# An antibody Fv interface with the CRISPR protein Csm2

A helical surface that mixes small nonpolar residues with acidic and basic ones poses a chemical problem: a binder must cover the nonpolar parts without burying unpaired charges. The site examined here was such a surface on the CRISPR system Cms protein Csm2 from Chloroflexota. All structures and effects were computed, and none came from a measurement.

Target sequence: MSRINLNAIVVQGDAATLVAEAEELGKQLVQQRLSTSQIRNIFGTVRRIEMNWPERPQDEAERQRVTKSQRELLLLKPKMAYQAKRERGRGVGMLTDVLSEAIDLVGKDRTKFQHFVDFFEAILAYHKAHGGN

Starting Fv: VH: QVQLVQSGAEVKKPGASVKVSCKASGYTFGLVYVNWVRQATGQGLEWMGWIQLVLGQTGYAQKFQGRVTMTRNTSISTAYMELSSLRSEDTAVYYCARREFGSQAYLLYYWGQGTTVTVSS VL: QSVLTQPPSVSAAPGQKVTISCSGSSSNSLRGGVSWYQQLPGTAPKLLIYDNNKRPSGIPDRFSGSKSGTSATLGITGLQTGDEADYYCGTKDGFSDRGKVFGGGTKLTVL

In silico complex, binder last:
């Protein structure tokens, strides 16, 4: 097992690849003893960005909100790196490294952002399904 | 494949509470939000809110803030919707619904069979 | 206060074509993509169209969708008596986190 095919997941929207890679990462995060409490703030931030990111911007104000949402998403990368440094164990860093790389693929594309959100949620779901807390 | 099975019909008095369950089956249980939608007799569909099953987060329609509570029990793959301070206007069929994995978050692809709640004195 | 407006009813003969409109408002211009749901008598709603014009697997191509500006249309050709149902448009509500709004519904009668 080398690296996760994030291009297929985020850019291409390949659901089968998303499911397979999320399950494998979820299992590894259980082994690394990740707790969902360790990533709650990161997930909450992603959810706030999702809420505010217009799917089909129709005027200049909404286009500016897309730019703001992309900026907020990019700024999540240093926040994740800081949190990974502060948390015990390797689980947070393992997750945040993957998420940070996935964020780079999103750009200003709302559909790619949704693929990223789905991937993050799938990882957490499989973490729980395989015995994670 | 994916199936949502809801609890049976309920008859309640005004002022009481009702709790409807929605048991999900299928491989993707923990990957989607369960939405609750109600439909009064002869009326249209009304979205009530969602619950995210893994982390327990919720989002409620403004109309139901303060009266609705959504919970889940992940060990039995079940979501719950509780509506308090019932009135006759709450008489409706209550549906749970969820999106297809990998689809747009706004779509309700899978629907439960519905639970009739009757509020009468 | 209906956010999305649909005609209350439409009717057409078997074999004919019908369209059902869904109009946005100042509070919702259908920016989130439009879905359509069929509700046969006594049953739960069923998704017919998503993302304005796409069909889920198993939905025949005589069901079609389109969107122009703040208005969306469901088209049904080759009407069958089994198409007699209530039809709802739906979209993102624009205010609630992952919230949804539906149109008031259109009763299709096949005569």
């Amino acid at each position: 097992m080398s690296r996760i095919n994030l291009n297929a997941i985020v850019v291409q929207g390949d659901a089968a690849t998303l499911v397979a890679e999320a399950e494998e990462l979820g299992k590894q995060l259980v082994q690394q003893r990740l707790s969902t409490s360790q990533i709650r703030n990161i997930f909450g931030t992603v959810r706030r960005i999702e809420m505010n990111w217009p799917e089909r911007p129709q005027d200049e104000a909404e286009r500016q909100r897309v730019t703001k949402s992309q900026r907020e998403l990019l700024l999540l990368k240093p926040k994740m790196a800081y949190q990974a440094k502060r948390e015990r164990g390797r689980g947070v860093g393992m997750l945040t490294d993957v998420l940070s790389e996935a964020i780079d693929l999103v750009g200003k594309d709302r559909t790619k952002f949704q693929h990223f959100v789905d991937f993050f949620e799938a990882i957490l779901a499989y973490h729980k399904a395989h015995g994670g807390n | 494949q994916v199936q949502l099975v809801q609890s049976g019909a309920e008859v309640k008095k005004p002022g009481a509470s009702v709790k409807v369950s929605c048991k999900a089956s299928g491989y993707t249980f923990g990957l989607v939000y369960v939405n609750w939608v109600r439909q009064a007799t002869g009326q249209g569909l009304e979205w009530m809110g969602w619950i995210q099953l893994v982390l327990g987060q919720t989002g409620y329609a403004q109309k139901f803030q303060g009266r609705v509570t959504m919970t889940r029990n992940t060990s039995i793959s079940t979501a719950y919707m509780e509506l308090s301070s019932l009135r006759s206007e709450d008489t409706a069929v209550y549906y749970c619904a969820r999106r297809e994995f990998g689809s747009q978050a706004y779509l309700l692809y899978y629907w439960g069979q519905g639970t009739t709640v009757t509020v009468s004195s | 206060q209906s956010v999305l407006t649909q005609p209350p009813s439409v009717s057409a003969a078997p074999g004919q074509k019908v369209t059902i409109s869904c109009s946005g408002s100042s509070s919702n211009s259908l920016r989130g993509g439009v879905s359509w749901y069929q509700q046969l008598p006594g049953t739960a709603p069923k998704l017919l169209i998503y993302d304005n014009n796409k069909r889920p697997s198993g939905i025949p191509d005589r069901f079609s969708g389109s969107k122009s500006g703040t208005s969306a249309t469901l088209g049904i050709t080759g009407l069958q008596t089994g198409d007699e149902a209530d039809y709802y448009c739906g979209t993102k509500d624009g205010f609630s986190d992952r919230g949804k709004v539906f149109g008031g519904g259109t009763k299709l009668t096949v005569l």

Numbering is sequential along each chain and follows no antibody scheme. Binder residues are marked heavy or light, and unmarked residues belong to the target. Each step was compared with the baseline, the best design up to that point.

## Heavy CDR1 and the light-chain loops

Step 1 combined L to G at heavy position 31 with G to A at light position 33, and the predicted effect was negative. Heavy L31 had rested against target A122 and A125, whereas light G33 had no stable partner. The variant could not be placed reliably. Losing the leucine's nonpolar surface was a plausible cause, although the replacements were not separated.

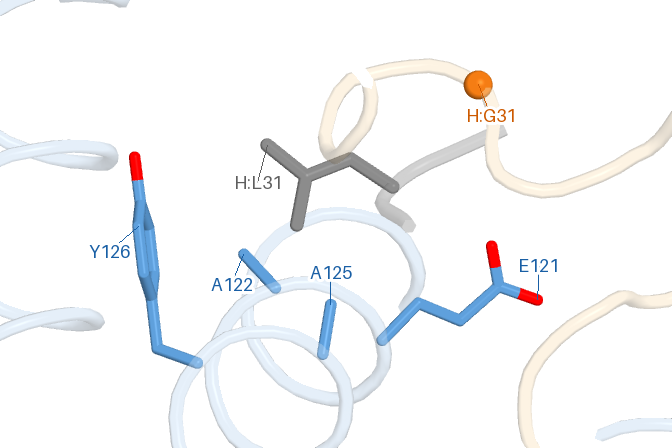
L to G at heavy position 31, overlaid on the earlier pose, with the old side chain gray, the new residue orange, and target E121, A122, A125 and Y126 blue. The close-ups each come from a single predicted structure, whose polar contacts are dashed; only those that persist from model to model count as bonds in the text.

Step 2, S to L at light position 29 with R to E at light position 98, also had a negative predicted effect. Light S29 had only grazed Q58, but light R98 had formed salt bridges with E50 and E121, despite lying near R47. No dependable pose emerged. A carboxylate facing those glutamates may have been repelled, though the new leucine could also have contributed. The starting design remained the baseline.

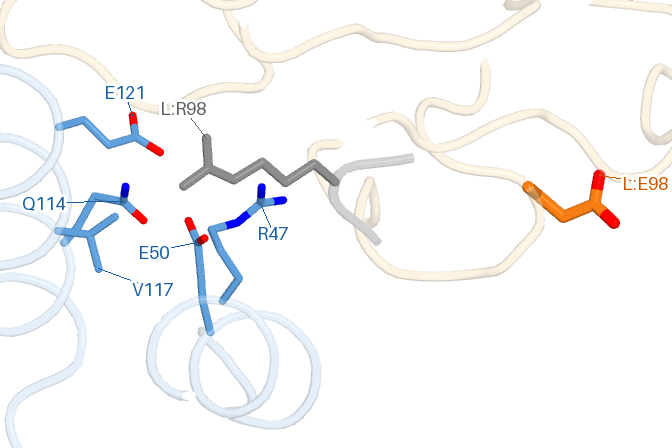
R to E at light position 98, overlaid on the earlier pose near target R47, E50 and E121.

## Heavy CDR3 and CDR2

In step 3, G to T at heavy position 102 had a large positive predicted effect and was carried forward. The glycine had made marginal contact with D118, while the threonine lay against A15 and V19. The pose shifted, bringing heavy L55 onto L124, placing heavy R72 near the like-charged K128 and breaking the salt bridge from heavy R99 to D118. Threonine adds a methyl group and restricts the backbone, and either property may have favored the new arrangement.

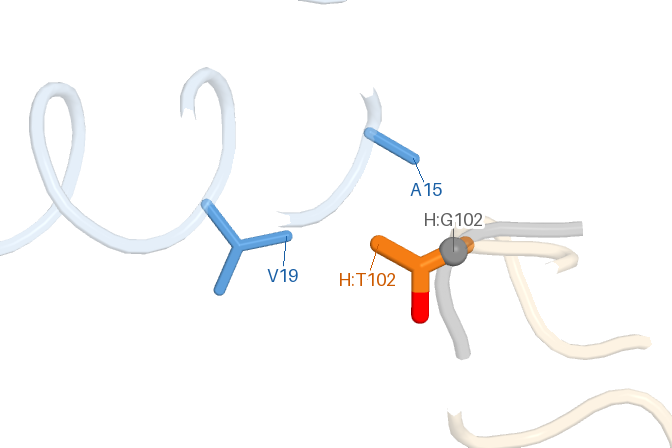
G to T at heavy position 102 beside target A15 and V19, with the earlier binder overlaid on the new pose.

Step 4 paired Q to N at heavy position 52 with Q to I at heavy position 57. The predicted effect was strongly negative, and neither was kept. Heavy Q52 had brushed A125 and heavy Q57 had leaned on F43, but neither new residue held a consistent contact. As the pose moved, heavy L55 left L124 and heavy R99 regained D118. The shorter side chains may have lacked the necessary reach.

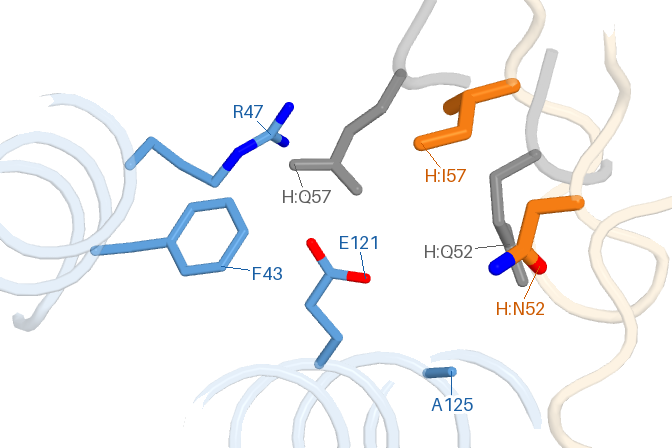
Q to N at heavy position 52 and Q to I at heavy position 57, with target F43, R47, E121 and A125.

## The CDR1 loops and the base of heavy CDR3

For step 5, G to I at heavy position 30 with R to G at light position 31, the predicted effect was positive. Where heavy G30 had scarcely reached A125, isoleucine covered A122, A125 and Y126, and neighboring heavy L31 gained contact with D118 and E121. Light R31 had touched Q58 and hydrogen-bonded through its backbone to R56, whereas the glycine only skimmed E55 and R56. Better coverage of the alanine-rich helix was a reasonable explanation, but neither replacement was tested alone. Both entered the baseline.

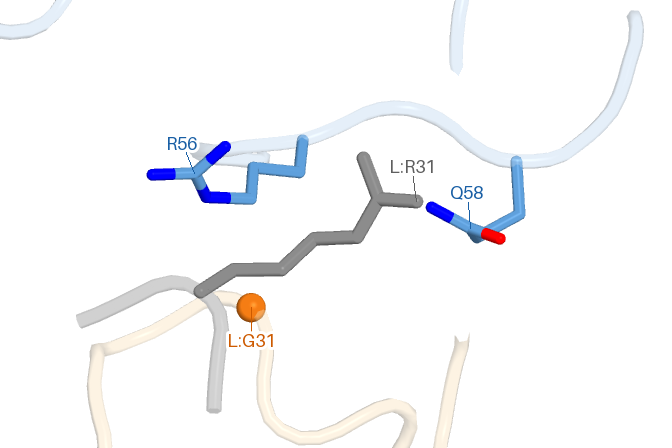
R to G at light position 31, with target R56 and Q58.

Step 6 changed L to G at heavy position 107, with a positive predicted effect, and the glycine was retained. Neither residue contacted the target consistently, but heavy T102 gained hydrogen bonds to Q114 and D118. The benefit was presumably indirect, perhaps because the loop could settle differently.

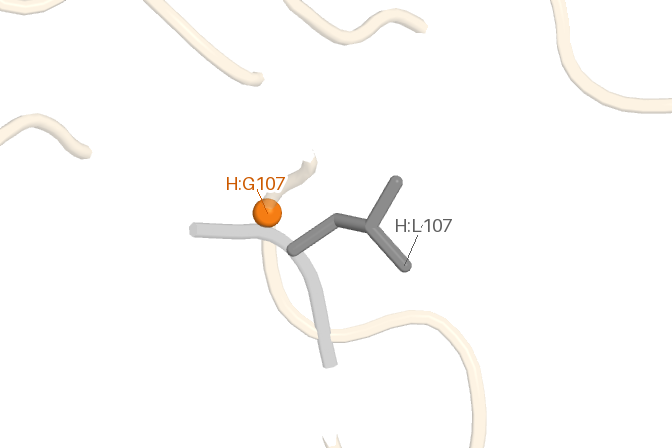
L to G at heavy position 107, with no target residue near enough to be drawn.

I to L at heavy position 30, in step 7, produced a large negative predicted effect. Leucine kept the contact with Y126 but lost A122 and A125. Because these side chains are isomers, the result pointed to shape: branching close to the backbone probably suited the shallow alanine surface. Isoleucine stayed.

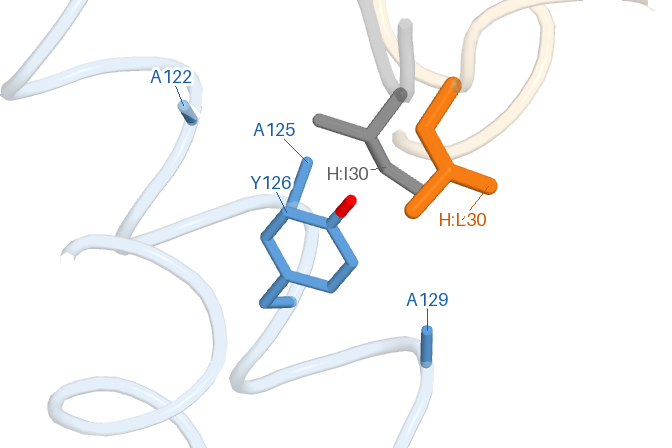
I to L at heavy position 30, with target A122, A125, Y126 and A129.

## Around target F43, R56 and E121

Step 8 introduced Q to W at heavy position 57 and N to Y at light position 52. Its predicted effect was positive, and both were adopted. The tryptophan preserved contact with F43 and extended to R40, while the tyrosine lay against R56, which the asparagine had hardly reached. Elsewhere, heavy A105 met E55, and hydrogen bonds formed from heavy Q52 to E121 and from light K92 to the M51 backbone. Aromatic rings offer broad faces to arginine, which may have helped at either position.

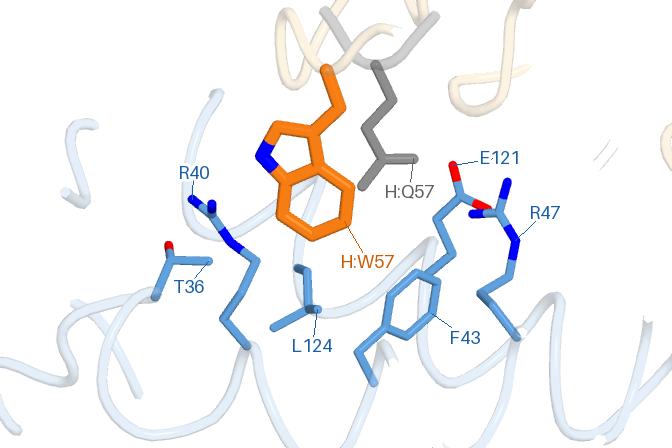
Q to W at heavy position 57, with target residues including R40, F43 and R47.

In step 9, Y to R at heavy position 33 accompanied F to Y at light position 95, and the predicted effect was strongly negative. Heavy Y33 had rested on E121 and hydrogen-bonded to both R47 and E121, whereas arginine made only a salt bridge to E121. Light F95 had just grazed M51, but tyrosine spread along target M51 to P54 and hydrogen-bonded to E62, R65 and, through its backbone, R110. The pose shifted, and heavy W57 lost R40, heavy S103 lost Q114, and heavy T102 lost its hydrogen bond to D118. The light-chain gains apparently did not offset the heavy-chain losses, and the pair was dropped.

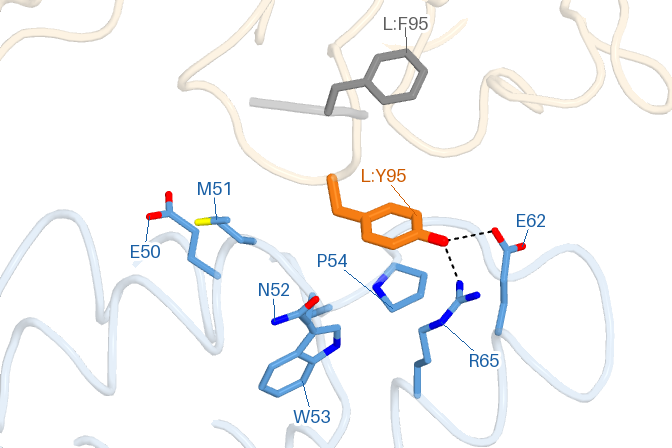
F to Y at light position 95 near target M51, W53, E62 and R65, with the earlier binder overlaid on the new pose.

## The target's C-terminal helix and the interface rim

Step 10 joined L to D at heavy position 31 with L to I at heavy position 55. A large negative predicted effect followed, leaving the baseline unchanged. Heavy L31 had lain across D118, E121 and A122, and heavy L55 against L124 and A125, but the variant's placement was too uncertain to assign contacts. Aspartate beside acidic residues suggested repulsion, although the altered branching at heavy position 55 could not be excluded.

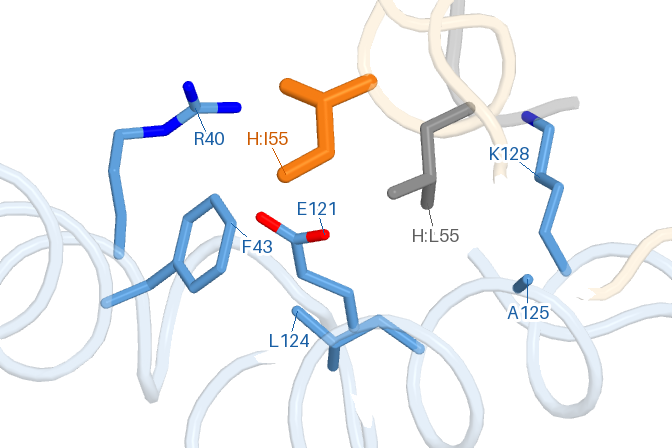
L to I at heavy position 55, with target residues including F43, L124, A125 and K128.

Step 11, S to R at light position 29, was about neutral in its predicted effect and was not kept. A hydrogen bond to E62 gave way to a salt bridge with D59, apparently an even exchange.

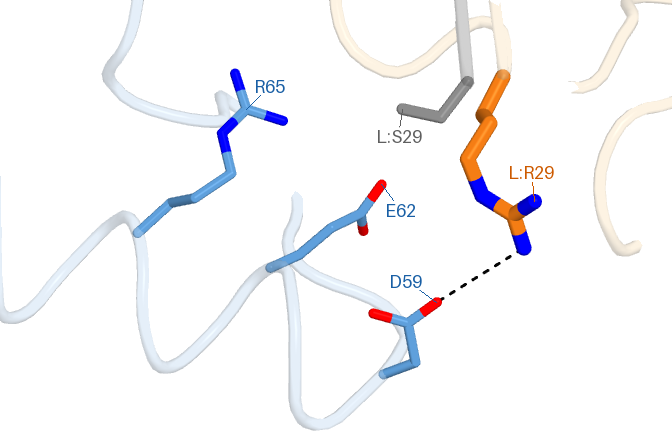
S to R at light position 29, with target D59, E62 and R65.

With S to N at heavy position 103, step 12 left the prediction essentially unchanged. The serine's contact with Q114 disappeared, as did the bond from light K92 to M51. Light N53 gained a hydrogen bond to R56 and light K67 a salt bridge with E62, while light D51 approached the like-charged E55. These changes may have cancelled out, and serine stayed.

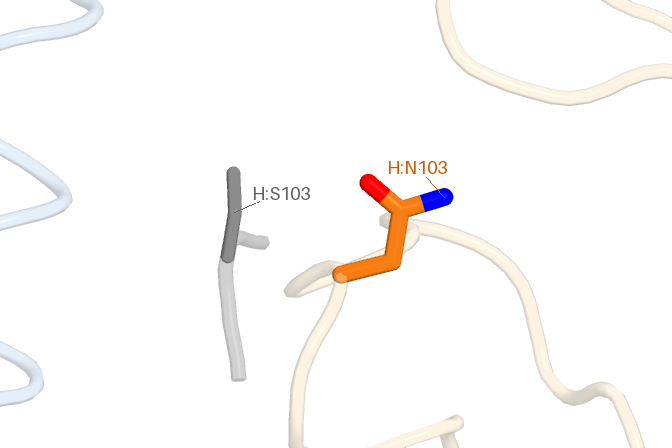
S to N at heavy position 103, with the earlier binder overlaid on the new pose and no target residue near enough to be drawn.

Step 13 combined L to V at heavy position 31 with D to Q at light position 51. The predicted effect was roughly neutral, and neither was carried forward. Valine retained E121 and A122 but not D118, while glutamine kept the backbone hydrogen bond to R56 and added a bond to E55. Heavy F29 reached A122, heavy V54 and heavy L55 reached K128, and light K92 lost its bond to M51. Set beside the glycine and aspartate variants, this suggested that heavy position 31 preferred a nonpolar side chain, though each case involved a second replacement.

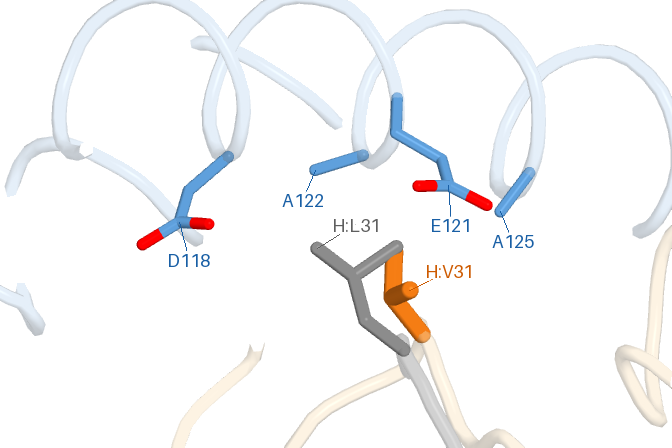
L to V at heavy position 31, with target D118, E121, A122 and A125.

In step 14, L to E at heavy position 55 had a strongly negative predicted effect. Glutamate abandoned L124 and A125 and lay against K128 without forming a salt bridge. The hydrogen bonds from heavy Q52 to E121 and heavy T102 to D118 were lost, as was the contact of heavy W57 with R40. New contacts, including a salt bridge from light K92 to E55, seemingly could not compensate for leaving the nonpolar patch.

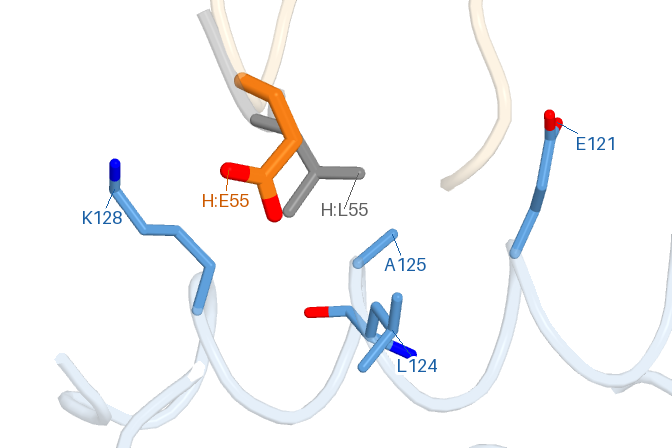
L to E at heavy position 55, with target E121, L124, A125 and K128.

## The interface as a whole

The best design was the baseline reached in step 8, carrying heavy I30, W57, T102 and G107 with light G31 and Y52. It was predicted to be far better than the start, and its interface was modelled with confidence.

Final Fv: VH: QVQLVQSGAEVKKPGASVKVSCKASGYTFILVYVNWVRQATGQGLEWMGWIQLVLGWTGYAQKFQGRVTMTRNTSISTAYMELSSLRSEDTAVYYCARREFTSQAYGLYYWGQGTTVTVSS VL: QSVLTQPPSVSAAPGQKVTISCSGSSSNSLGGGVSWYQQLPGTAPKLLIYDYNKRPSGIPDRFSGSKSGTSATLGITGLQTGDEADYYCGTKDGFSDRGKVFGGGTKLTVL

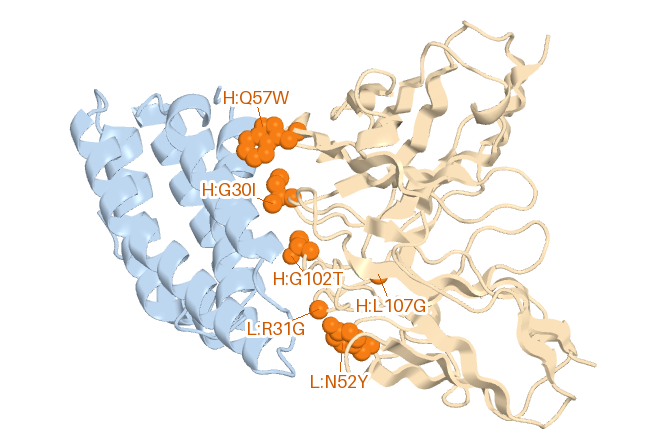
The final complex, with the target pale blue, the binder pale orange and side chains that differ from the start as orange spheres.

The predictions favored nonpolar coverage of the target helix from A122 to Y126, with isoleucine at heavy position 30, leucine at heavy 55, and leucine or valine at heavy 31. In heavy CDR3, they favored threonine at position 102, facing D118, and glycine at position 107. Paired replacements gave less direct support to aromatic rings at heavy 57, against R40 and F43, and at light 52, against R56. The same caution applied to light G31 beside E55, and to heavy Y33 and light R98 at the charged cluster of R47, E50 and E121. Light positions 29 and 51 and heavy position 103 tolerated the polar alternatives tried.

The predictions disfavored leucine at heavy 30 and glutamate at heavy 55. They also went against variants that shortened heavy 52 and 57, put glycine or aspartate at heavy 31, placed arginine at heavy 33 alongside tyrosine at light 95, or reversed the charge at light 98.